The starting design is a 123-residue nanobody that lays its CDR2 and CDR3 loops against a largely helical surface of its target, a stress-induced DNA-binding protein from Lacticaseibacillus. All structures and outcomes here are model-based predictions, untested by experiment.

Target sequence: MATAEELFTAEQAQSDHDHHVPTAGAMINHVLSNHVVLTNKLRQAAWFVRGATAGQLTTTFVAINGENNDWIERIASALLDEGEIPATLMSEYSEWTMLEEDGAQKYRDADEMVNGLVNDFETDNLFVTRAIALANKEGRPALAATMTTMFGWNRHQVRVLQSLLGHSARFGLDDEDDDDDEF

Starting nanobody: EVQLVESGGGLVQPGGSLRLSCAASGFTDKKAAIGWFRQAPGQEREFVALISINPDFIDYSDSARGRFTISRDNAKNTVYLQMNSLKPEDTGVYFCAASANILRFFRGEPDYWGQGTQVTVSS

Numbering runs sequentially along each chain, without an antibody scheme. In CDR2, Pro55 lies along target residues Glu95 to Met98, Phe57 meets target Met27, His30 and Phe127, and Asp59 forms a salt bridge with target Arg130. In CDR3, Leu103 and Phe106 converge on target Leu126. Each candidate is built from and compared with the best design so far, called the reference.

The first candidate changes binder Ile58 to Phe and Ile102 to Leu. The isoleucines touch target His20 and Met98, respectively. The double mutant should bind more avidly than the start, and becomes the reference. Phe58 stays on His20, while Leu102 keeps Met98 and also reaches target Phe127. This broader hydrophobic contact may help, but either mutation could be responsible.

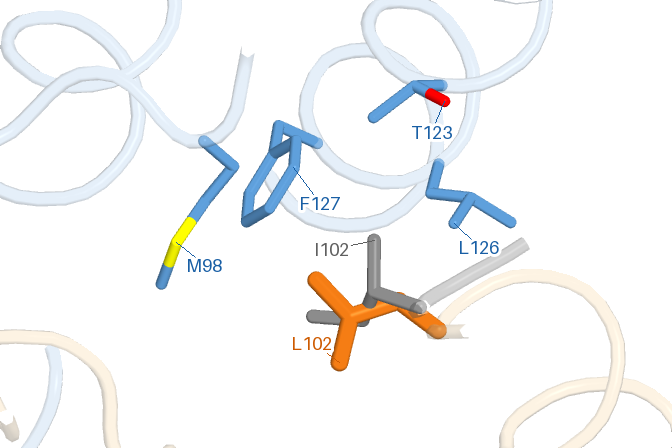
Ile102 to Leu, with the old side chain gray, the new one orange, and target Met98, Thr123, Leu126 and Phe127 blue. Each close-up shows one of several predicted models, with close polar atoms joined by dashes; some don't hold up in repeat predictions, and the text doesn't count them.

Binder Phe58 to Leu replaces the ring resting on target His20. The interaction is predicted to suffer, so Phe58 stays. Leucine still touches His20, and binder Asp56 gains a hydrogen bond to it, while binder Asp59 loses its packing against target Arg130. These mixed changes offer no clear explanation.

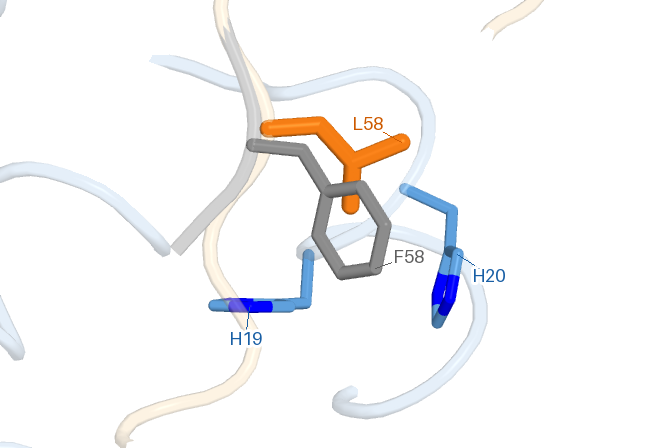
Phe58 to Leu beside target His19 and His20.

In CDR3, Leu102 to Tyr is paired with Arg107 to Leu. Leu102 contacts target Met98 and Phe127; Arg107 hydrogen-bonds to the backbone of target Leu173 and leans on Asp174. The predicted outcome is a large loss of affinity, and neither mutation is kept. The nanobody cannot be placed reliably. A bulky, polar tyrosine might fit poorly, or the arginine's contacts might be missed.

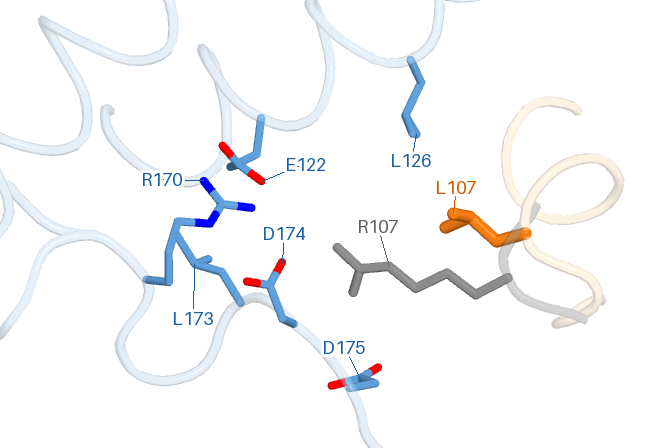
Arg107 to Leu near target Arg170, Leu173 and Asp174.

In CDR2, Asp56 to Phe comes with Asp59 to Gln. Asp56 lies against target Glu95 and Trp96, its backbone bonded to target His30, and Asp59 pairs with target Arg130. This mutant should bind far less avidly than the reference, which stands. No dependable binding geometry emerges. Neutral glutamine cannot preserve the salt bridge, a plausible cost, although the phenylalanine may also contribute.

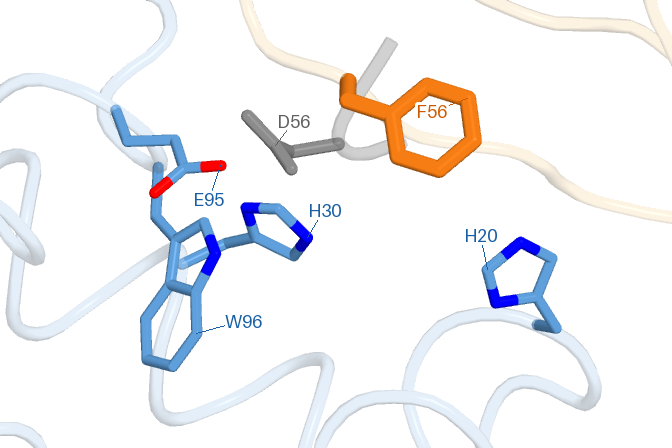
Asp56 to Phe, overlaid on the reference pose, with target His20, His30, Glu95 and Trp96.

Binder Phe57 to Met exchanges the ring that meets target Met27, His30 and Phe127 for a flexible chain. The interaction is expected to benefit, and Met57 is carried forward. Methionine retains only His30, but binder Asp56 now hydrogen-bonds to target His20, binder Phe58 bonds backbone to backbone with target His19, and binder Phe106 reaches Phe127. A slimmer side chain may let its neighbors settle closer, outweighing contacts lost elsewhere.

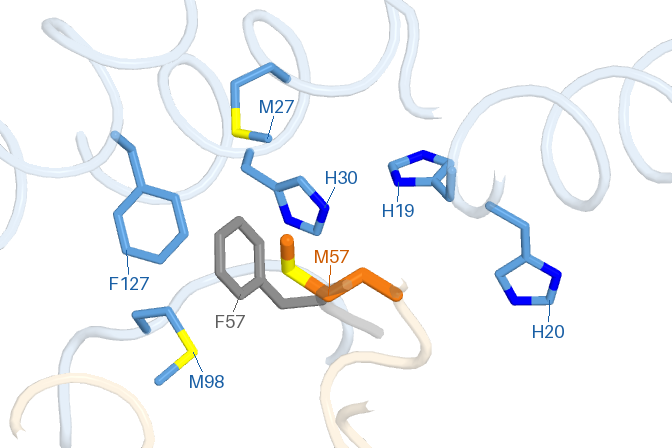
Phe57 to Met among target His19, His20, Met27, His30 and Phe127.

The next candidate combines binder Lys31 to Thr with Pro55 to Met. Lys31, in CDR1, only grazes target Thr97 and Glu100, whereas Pro55 nestles against target His30, Trp96 and Met98. Predicted affinity falls steeply, and the reference is unchanged. The modelled placement is too uncertain to read. Proline's closer involvement makes its loss the likelier cause, though the pair cannot establish that.

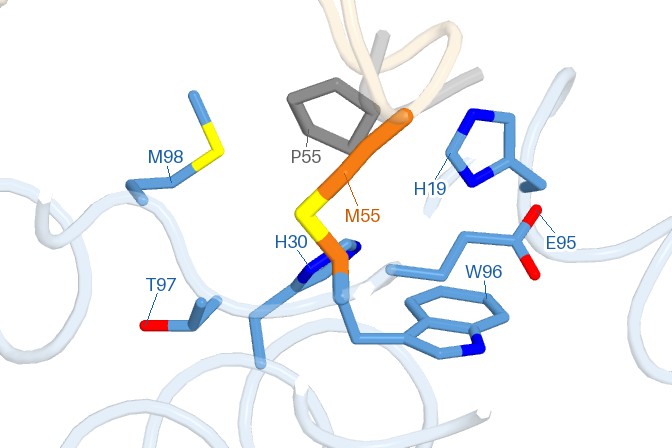
Pro55 to Met with target His30, Trp96 and Met98.

Binder Pro55 to Val alters the same site, together with Leu103 to Asp, which replaces a side chain lying on target Thr123 and Leu126. The mutant should bind much more weakly and is set aside. It has no trustworthy pose. Valine lacks proline's backbone constraint, and burying aspartate against a largely nonpolar patch costs hydration, so both are plausible liabilities.

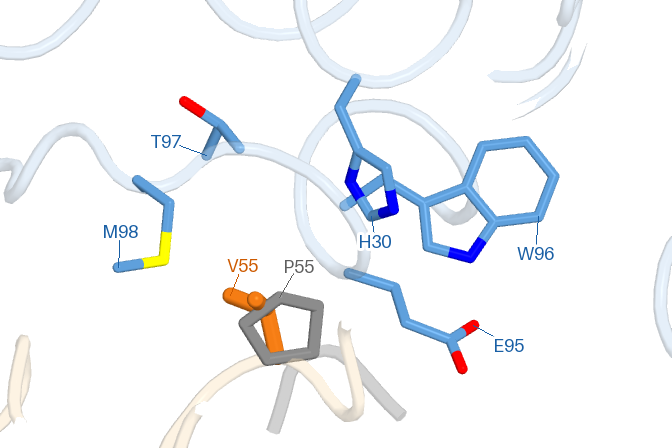
Pro55 to Val beside target His30 and Glu95 to Met98.

Binder Asp59 to Ser is coupled with Phe106 to Gly. Asp59 touches target Pro22 and pairs with Arg130, while Phe106 covers target Leu126 and Phe127. The computed interaction suffers greatly, so both original residues stay. No convincing complex is obtained, perhaps because a salt bridge and an aromatic contact disappear together.

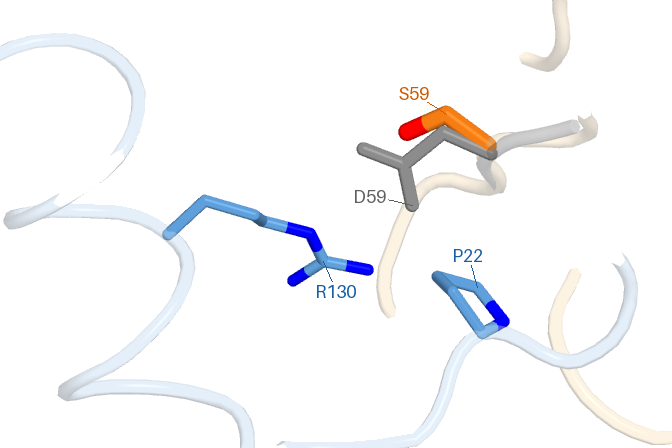
Asp59 to Ser, overlaid on the reference pose, with target Pro22 and Arg130.

Binder Phe58 to Asn and Phe106 to Trp replace the ring on target His20 and the ring on target Leu126 and Phe127. The prediction is a gain of affinity, and this candidate becomes the reference. Asn58 preserves the His20 contact and the backbone bond to target His19. Trp106 keeps its partners and adds target Met27, while binder Leu103 gains target Met98. The larger indole may fill the hydrophobic surface better, but its effect is not separated from the asparagine's.

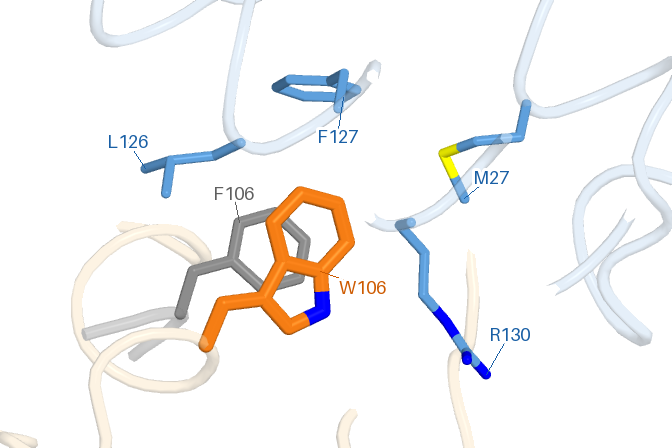
Phe106 to Trp with target Met27, Leu126, Phe127 and Arg130.

Binder Met57 to Phe and Asn58 to Phe bring back earlier residues, at positions now touching target His30 and target His19 and His20, respectively. The mutant should bind far less avidly, and the reference holds. Phe57 regains target Met27 and Phe127, but the backbone bond to His19 disappears, as do contacts from binder Pro55, Asp56 and Asp59. Since binder Trp106 also uses Met27 and Phe127, crowding may displace CDR2. One residue can gain contacts while its loop loses them.

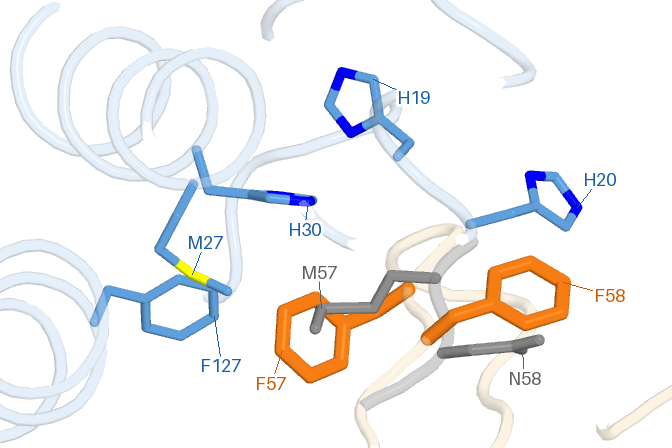
Met57 to Phe and Asn58 to Phe with target His19, His20, Met27, His30 and Phe127.

Binder Asp56 to Gln neutralizes a residue that hydrogen-bonds to target His20 but sits near the target's acidic Asp16 and Glu95. The modelled interaction suffers, and the mutation is dropped. Glutamine merely brushes target Asp16, His19 and His20. Apparently, relieving repulsion does not repay a lost hydrogen bond when no firm contact replaces it.

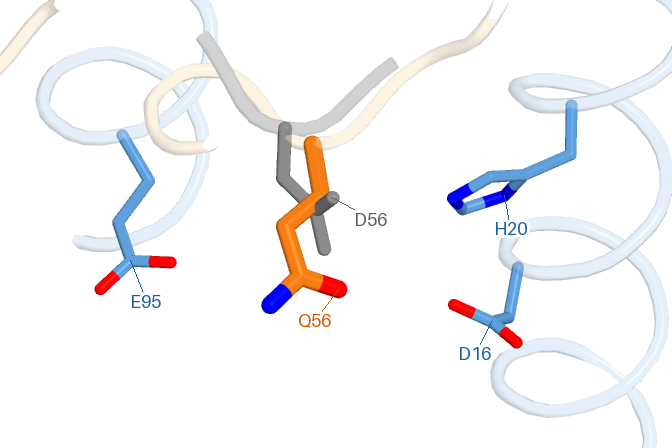
Asp56 to Gln near target Asp16, His20 and Glu95.

Binder Asp56 to Pro also removes that hydrogen-bonding side chain, this time alongside Asn54 to His, at a position just skimming target Glu95 and Met98. Predicted affinity rises, and both mutations enter the reference. His54 rests on Glu95 and hydrogen-bonds to the target backbone at Glu95 and Thr97. Pro56 fits against target Glu95 and Trp96, and binder Lys31 gains a salt bridge with target Glu100. New hydrogen bonds, a stiffer loop and less charge repulsion could all contribute.

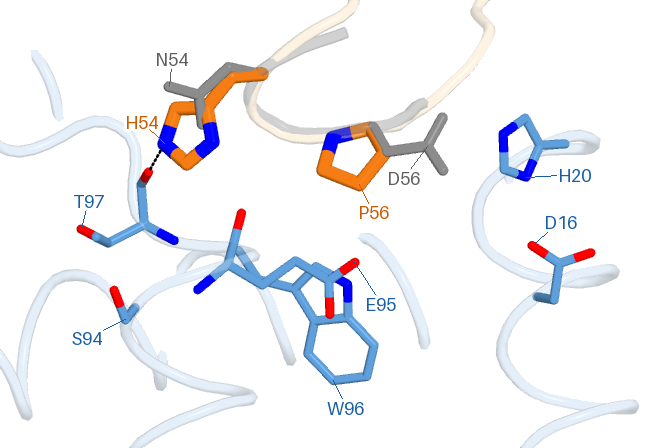
Asn54 to His and Asp56 to Pro with target His20, Glu95, Trp96 and Thr97.

Binder Leu50 to Ile accompanies Pro56 to Ile. Leu50 has no persistent target contact, while Pro56 adjoins target Glu95 and Trp96. This mutant should bind far more weakly and is not retained. The nanobody adopts a different pose, with Ile56 against target Pro22, Ala26, Met27 and His30, and Ile50 still unengaged. Losing proline may reshape the loop, although an indirect effect of Ile50 is possible.

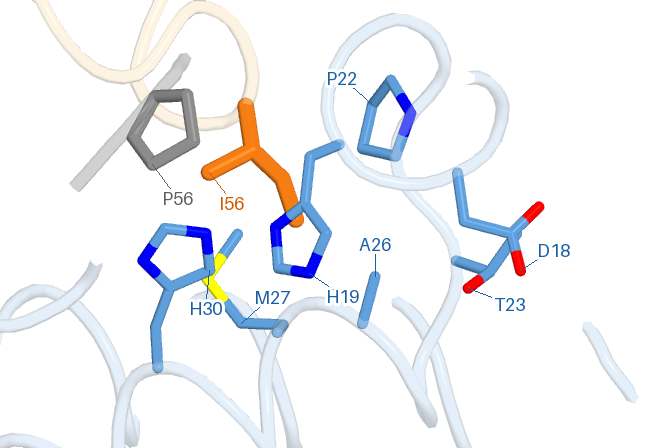
Pro56 to Ile, with the binders superimposed, beside target Pro22, Ala26, Met27 and His30.

Binder His54 to Gly and Pro55 to Gly remove the side chain bonded to the target backbone and the ring seated among target His30, Trp96, Met98 and Phe127. The interaction is predicted to suffer badly, leaving the reference in place. Neither glycine holds a steady contact, the pose shifts, and binder Lys31 loses its salt bridge. Lost contacts and added flexibility probably act together.

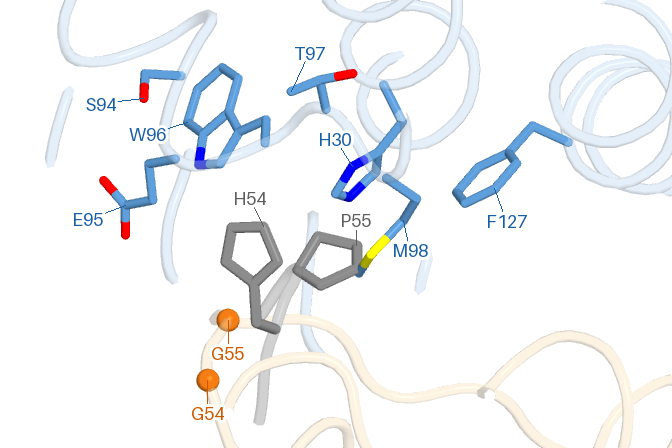
His54 to Gly and Pro55 to Gly with target His30, Glu95 to Met98, and Phe127.

Binder Leu103 to Phe enlarges a residue touching target Met98, Thr123 and Leu126. The predicted outcome is a loss of affinity, so leucine stays. Phenylalanine keeps those partners and adds target Phe127, but binder Asn101 loses Met98. The rigid ring may disturb an already well-filled patch.

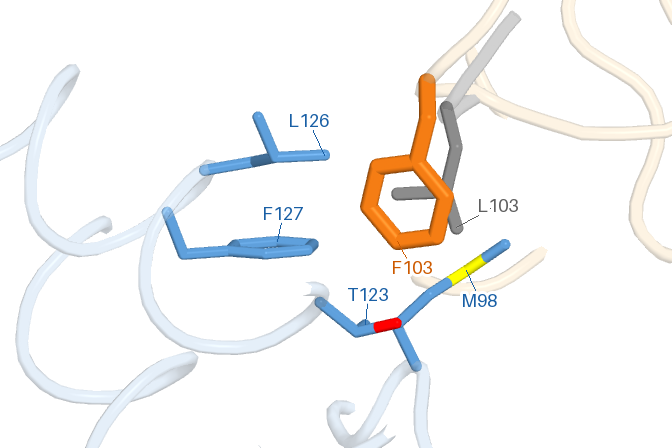
Leu103 to Phe among target Met98, Thr123, Leu126 and Phe127.

The best design overall carries Asn54 to His, Asp56 to Pro, Phe57 to Met, Ile58 to Asn, Ile102 to Leu and Phe106 to Trp. Its interface is modelled with confidence, and it is predicted to bind far better than the start.

Final nanobody: EVQLVESGGGLVQPGGSLRLSCAASGFTDKKAAIGWFRQAPGQEREFVALISIHPPMNDYSDSARGRFTISRDNAKNTVYLQMNSLKPEDTGVYFCAASANLLRFWRGEPDYWGQGTQVTVSS

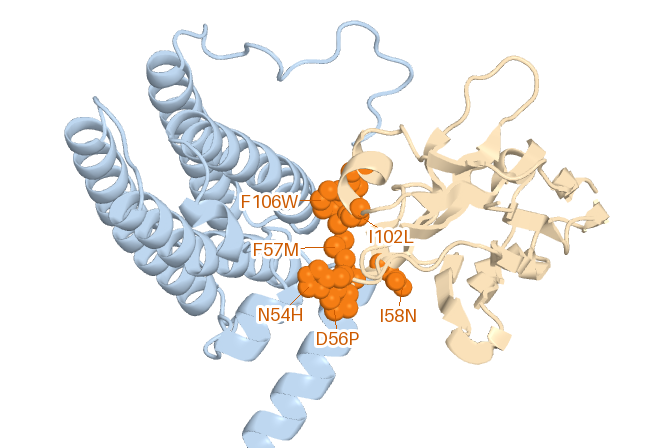
The final complex, with the target pale blue, the binder pale orange, and side chains that differ from the start as orange spheres.

For this target, the predictions favor a compact, constrained CDR2. That means a hydrogen-bonding histidine at binder position 54 facing the target backbone at Glu95 and Thr97, prolines at 55 and 56 around target Trp96, and flexible methionine rather than phenylalanine at 57. They also favor keeping the backbone of binder Asn58 bonded to target His19, and an acidic residue at 59 opposite target Arg130. In CDR3, they favor leucines at 102 and 103 and a broad aromatic at 106, together covering target Met27, Met98, Leu126 and Phe127.

The predictions disfavor glycines at these contact positions, replacing either proline, paired phenylalanines at binder 57 and 58, and aspartate or phenylalanine at 103. Many of these preferences rest on paired mutations, so they are best applied in combination, with each larger side chain judged by what it does to its neighbors' contacts as well as its own.